# Mutating a nanobody against RecX

The site on the regulatory protein RecX, from Cannabaceae, poses a mixed chemical problem. Its largely helical surface sets hydrophobic and aromatic side chains among acids and bases. A binder has to cover the nonpolar parts without burying a charge that has no partner.

The target sequence: MENLINIKESSHGLSKLSMDRLFVQASKQWLRSRDAPKETRKTRIIRWLHYRGFSWDVISSIVKRLESSDPT

The starting binder, a 120-residue nanobody: QVQLQESGGGLVQPGGSLRLSCTASESILFIPAIGWYRQISGKERELVARIETLSGSIDYSDSVKGRFTITRDNTKNTVYLQMNSLKRGDTAVYYCNARASRGSYSYDIWGQGTQVTVSS

Co-folded model of the target and the binder:
Amino acid sequence: MENLINIKESSHGLSKLSMDRLFVQASKQWLRSRDAPKETRKTRIIRWLHYRGFSWDVISSIVKRLESSDPT
Amino acid sequence: QVQLQESGGGLVQPGGSLRLSCTASESILFIPAIGWYRQISGKERELVARIETLSGSIDYSDSVKGRFTITRDNTKNTVYLQMNSLKRGDTAVYYCNARASRGSYSYDIWGQGTQVTVSS
């Protein structure tokens, strides 16, 4: 699992660069769950990001982006 | 912002059953907690049932335990309240509630309410 220690959310959210880096890391996690049902894959990403301290704003943005890049 | 639309309220006899539905305009996976409150005439709005999204934990008020069941269907962005063994004291306006977040700020989003009347 890739290390997310260098990405932290401020009271004003994440910069575009940090959001893009987070998306790359989340994409790797998304691919690892590719054989699971889509709802399960989303829940795993949500839980992973939440336990790392990201806000629901960031979480929803990342998951929506993952879905739009992999529409099935 | 997330919008909530309730349905399923109506008139029912004591001992009867009713199912309320609440459909969200966005995925309920992104809503930290979602559930039902009610306002009995002349009283403050009170919790009925609530599901926490990540834990799956469900909290029922003591007055409805064993009679009401909250469920969700993530594919339909809908939360249900199955109300069995209804009593006259369950007469109220029932509101869907989403406990949402923006950054570190938590806030409530409310539906319009649906009237449930238990009367013979």

All structures and effects on binding here come from computer prediction, not measurement. Numbering is sequential along each chain and follows no antibody scheme.

At the start, the binder's CDR1 loop lays L29 on target K42 and I46, F30 on target I46, S60, V63 and K64, and P32 on target W56, while its E26 pairs with target K64. In CDR2, L54 rests on target I46, R47, H50 and W56, with a backbone hydrogen bond to R47. In CDR3, S101 touches target W56, and the G103 backbone bonds to target D57. This design is the current lead until a variant outranks it. Every mutation is made in the binder.

## E26D, P32D and L54M

Together, E26D, P32D and L54M sharply weaken predicted affinity. No reliable pose emerges, so the new contacts are unknown. The variant shortens the acid that reaches target K64, puts a charge beside target W56 and makes side chain 54 more flexible. Any of these could be costly.

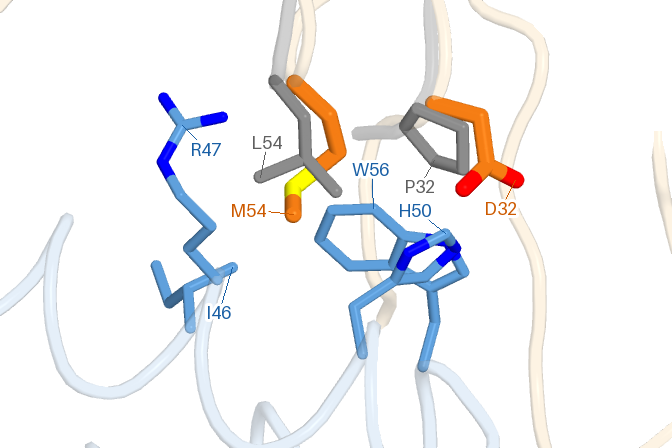
L54M and P32D, overlaid on the earlier pose near target I46, R47, H50 and W56, with old side chains gray, new ones orange and target residues blue. Here and below, any dashes link polar atoms that lie close in one sampled model; only those that persist from model to model count as bonds in the text.

## F30R and G103P

In predicted binding, the F30R and G103P variant is severely impaired, and its placement is uncertain. Arginine brings charge to the nonpolar patch at target I46 and V63. Proline lacks a backbone NH and restricts the loop, which may disrupt the bond to target D57. The two effects cannot be separated.

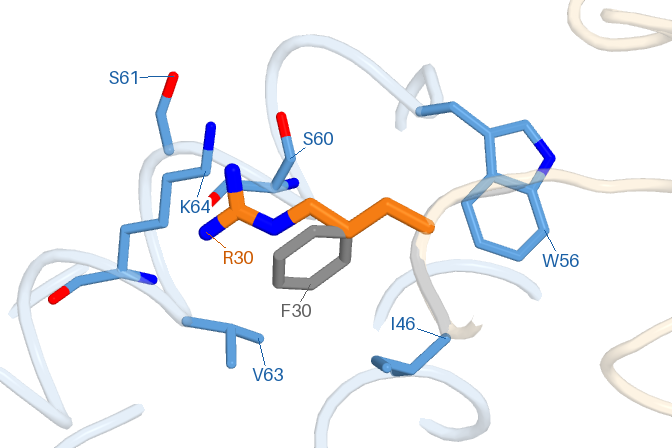
F30R, overlaid on the earlier pose near target I46, S60, V63 and K64.

## L29R and F30W

Swapping in L29R and F30W is expected to leave a weaker binder. With no dependable pose, we can only infer why. Arginine would carry positive charge toward target K42, and tryptophan may be too large for the space phenylalanine fills.

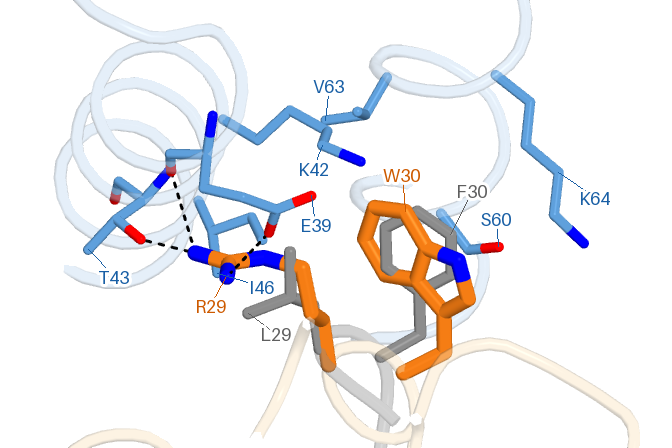
F30W and L29R, with target K42, I46, V63 and K64.

## L54V

L54V in CDR2 is predicted to disfavor binding, and the complex becomes uncertain. Valine is still hydrophobic but has one carbon fewer, so it probably cannot fill the space among target I46, R47, H50 and W56.

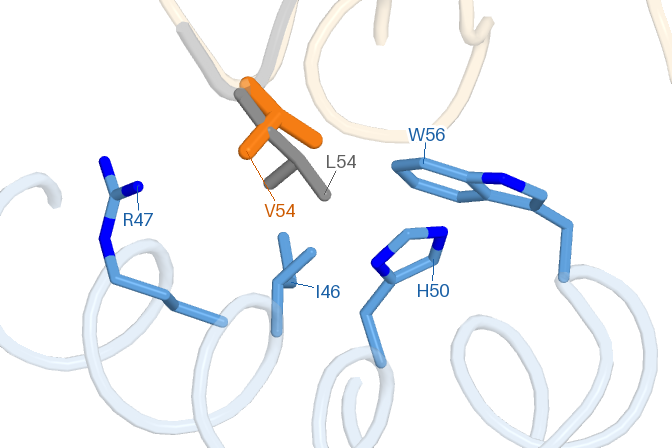
L54V, overlaid on the earlier pose near target I46, R47, H50 and W56.

## R99E and S101P

With R99E and S101P, computed affinity worsens greatly, and no clear binding arrangement is found. Binder R99 has no lasting target contact, whereas S101 lies against target W56. Either the charge reversal or the rigid proline could reshape CDR3.

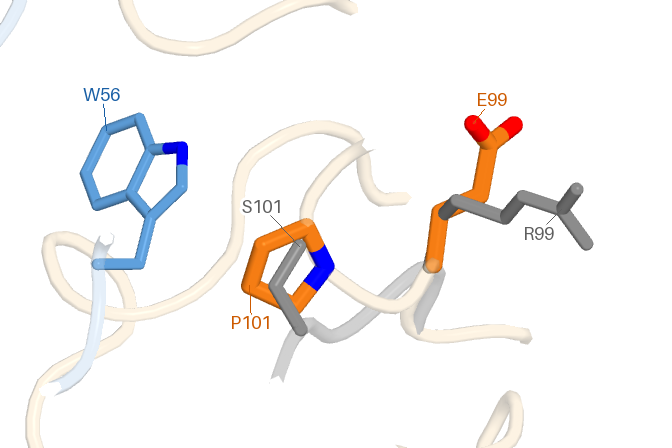
S101P and R99E, overlaid on the earlier pose with target W56.

## L29H, L54I and R102H

Grafting L29H, L54I and R102H onto the current lead improves its predicted grip. Binder H29 keeps leucine's contacts, adds target T43 and hydrogen-bonds to target E39. Binder I54 retains the old contacts and also reaches target Y51. Binder H102 hydrogen-bonds to target D57, which arginine only grazed.

Histidine suits such borders between polar and nonpolar surface, since its ring can both pack and hydrogen-bond. No single mutation can be credited, and all three carry forward in the current lead.

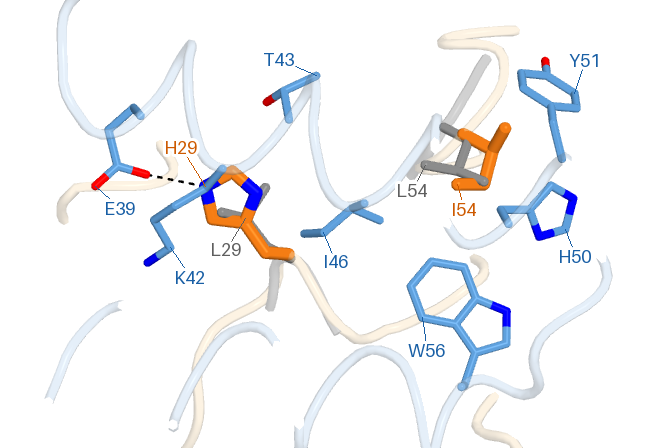
L54I and L29H, with target E39, K42, T43, I46, H50, Y51 and W56.

## H29F

H29F greatly weakens predicted affinity and leaves the pose unresolved. Phenylalanine keeps a flat ring but is larger and cannot hydrogen-bond to target E39. A ring alone seems insufficient here.

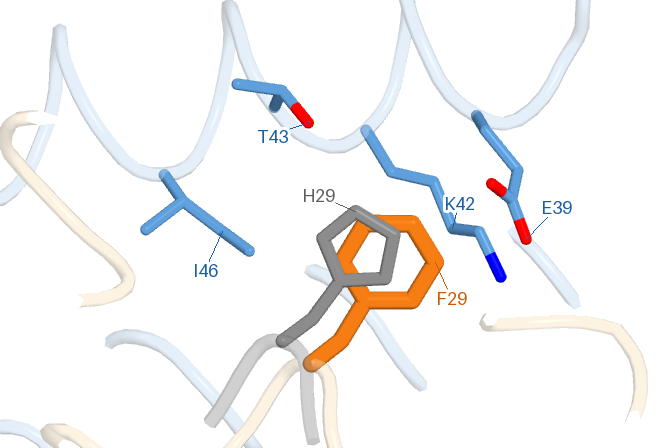
H29F, with target E39, K42, T43 and I46.

## S55E and G103R

The S55E and G103R variant is improved in modelled binding. Binder S55 only brushed target R47, while the longer glutamate hydrogen-bonds to target Y51, whose hydroxyl is a natural partner for a carboxylate. Binder R103 keeps the backbone bond to target D57, and H29 loses touch with target T43. Both mutations join the current lead.

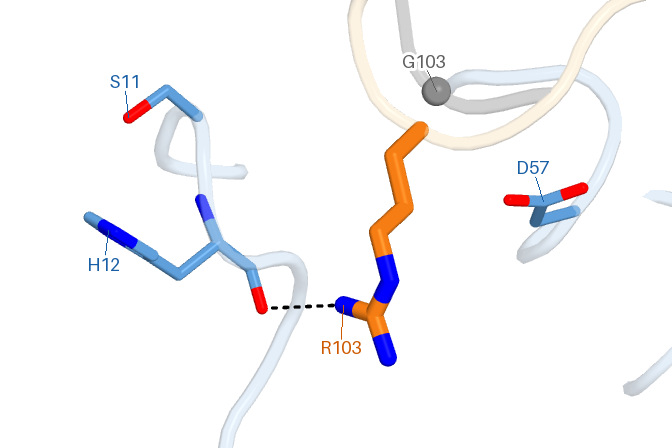
G103R, with target S11, H12 and D57.

## H29Y, F30S and S104Q

Introducing H29Y, F30S and S104Q should, by prediction, give a much weaker binder. Its position on the target is unclear. Tyrosine may be too bulky near target E39, and serine cannot cover the patch beneath F30. Binder S104, in CDR3, has no persistent contact to lose, though its mutation cannot be cleared of blame.

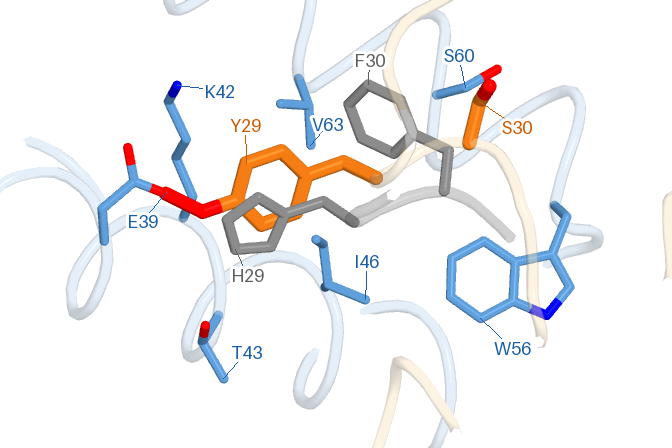
H29Y and F30S, with target E39, K42, I46, S60 and V63.

## R103G

R103G has a roughly neutral influence on predicted binding, and the current lead keeps arginine. The bond to target D57 survives because it uses the backbone. This reversal suggests that S55E supplied the gain when the two mutations arrived together.

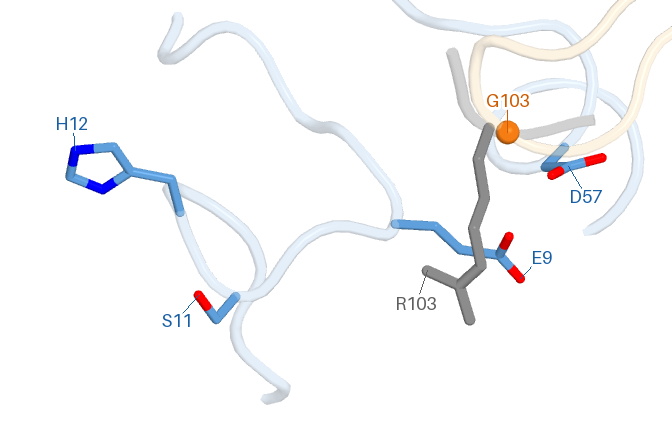
R103G, with target S11, H12 and D57.

## S27D

With S27D in CDR1, computed affinity improves. Serine sits at the fringe of target K42, whereas aspartate forms a salt bridge with it. That attraction apparently outweighs the like charge of nearby target E67. Binder F30 also gains contact with target I59. The variant becomes the current lead.

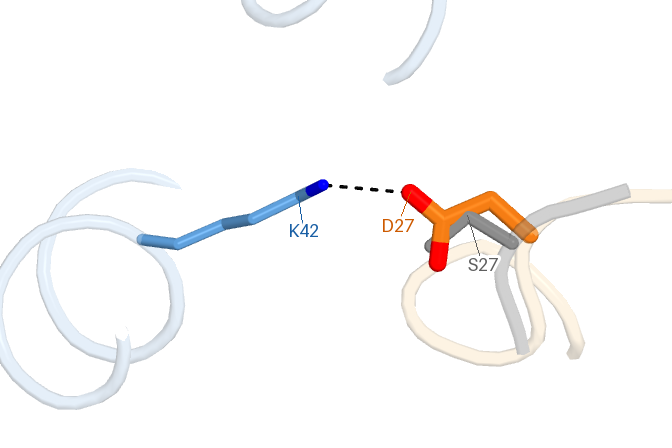
S27D, with target K42.

## P32Y and S101Y

Adding P32Y and S101Y to the current lead greatly loosens its predicted grip, and no trustworthy pose remains. Both original side chains are small and lie against target W56. Two tyrosines probably crowd it, and losing proline may also relax CDR1.

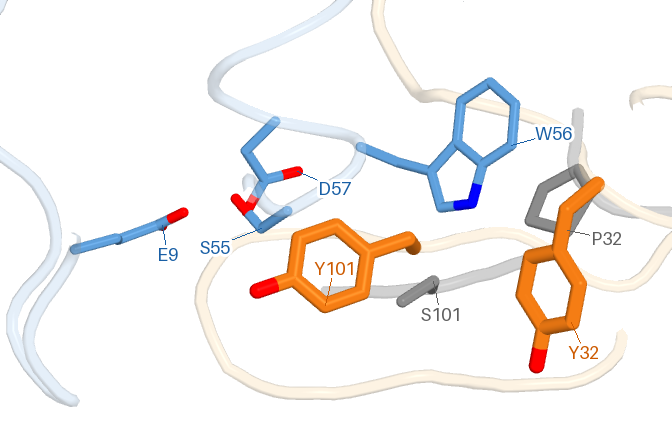
S101Y and P32Y, overlaid on the earlier pose near target S55, W56 and D57.

## F30L and I54N

F30L with I54N weakens predicted affinity sharply, leaving the binder without a settled placement. Leucine offers less surface than phenylalanine to target I46, I59 and V63. Asparagine puts a polar amide against the rings of target H50, Y51 and W56. Either could undermine the packing.

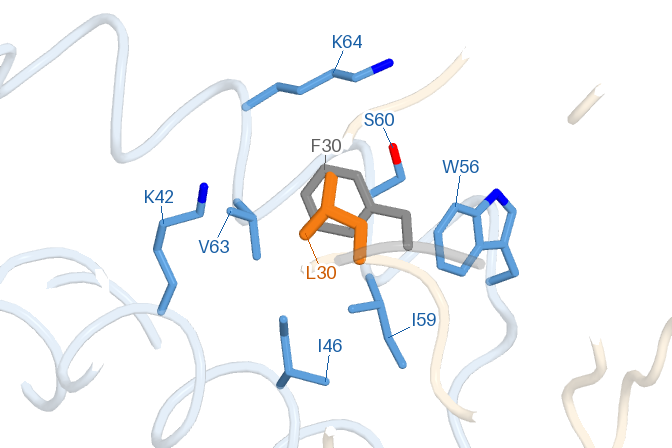
F30L, with target I46, I59, S60, V63 and K64.

## D27L and F30S

In modelled binding, the D27L and F30S variant is badly impaired, and its pose is doubtful. Leucine cannot form the salt bridge to target K42, and serine removes the ring from the hydrophobic patch. Their shares of the loss are unknown.

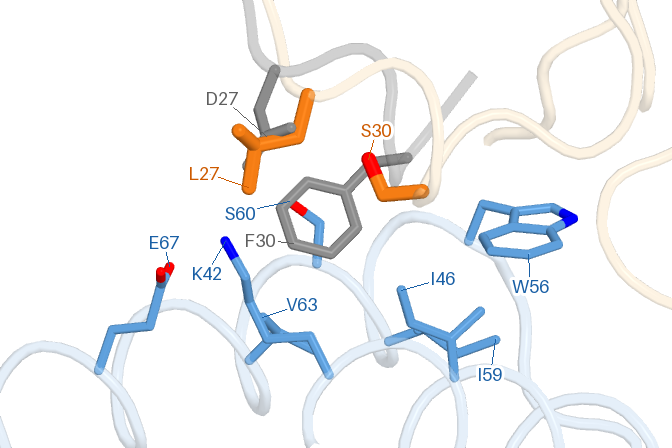
F30S and D27L, with target K42, I46, I59, V63 and E67.

## R103M

Swapping in R103M is expected to leave about as good a binder, so the current lead stands. In that design R103 rests against target H12. Methionine does the same and preserves the backbone bond to target D57, so the positive charge appears dispensable.

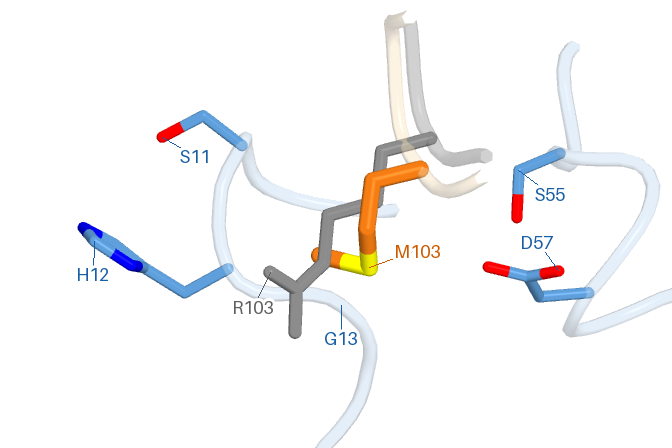
R103M, with target H12, S55 and D57.

## H29L and I54L

H29L and I54L, which restore two starting residues, strongly disfavor binding in the prediction. Binder L29 still touches target K42 and I46 but loses E39, hydrogen bond included. Binder L54 trades target Y51 for I46, and F30 loses target I59. Binder E26 regains its salt bridge to target K64, evidently without compensating. The H29 and I54 pair thus appears to matter, though this variant does not separate them.

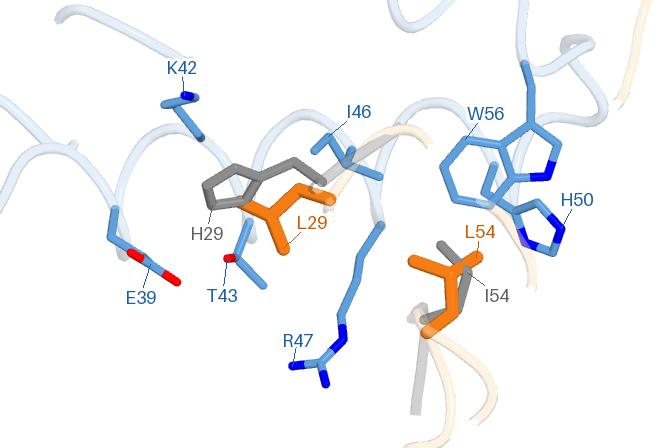
I54L and H29L, with target E39, K42, I46, R47, H50 and W56.

## What this target wants

The best design carries S27D, L29H, L54I, S55E, R102H and G103R. Its interface is modelled with confidence, and its predicted binding is far better than the starting design's.

Its sequence: QVQLQESGGGLVQPGGSLRLSCTASEDIHFIPAIGWYRQISGKERELVARIETIEGSIDYSDSVKGRFTITRDNTKNTVYLQMNSLKRGDTAVYYCNARASHRSYSYDIWGQGTQVTVSS

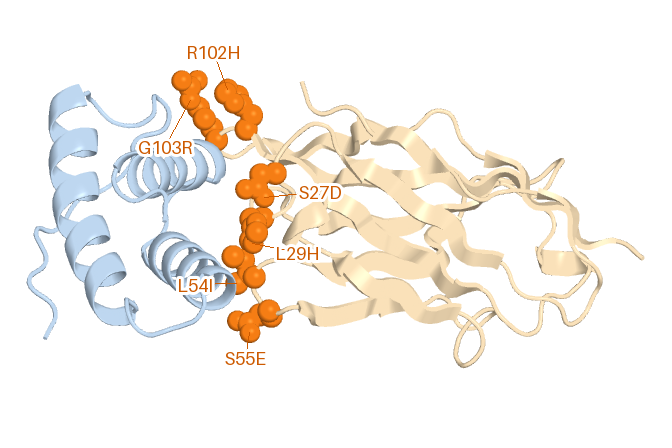
The final complex, with the target pale blue, the binder pale orange and side chains that differ from the start as orange spheres.

The predictions favor a closely fitted hydrophobic center. Binder F30 covers target I46, I59 and V63, and isoleucine at 54 fits against target R47, H50, Y51 and W56. Small residues at binder 32 and 101 lie against target W56. Every variant that changes 30, 32 or 101 fares worse, although each also carries other mutations.

Around that center, the predictions favor matched polar partners: binder D27 for target K42, H29 for target E39, E55 for target Y51 and, less certainly, H102 for target D57. Binder position 103 works through its backbone and accepts glycine, arginine or methionine.

They argue most directly against phenylalanine at 29 and valine at 54. More tentatively, they disfavor polar or charged residues in the hydrophobic center, bulky rings beside target W56, and proline at binder 101 or 103.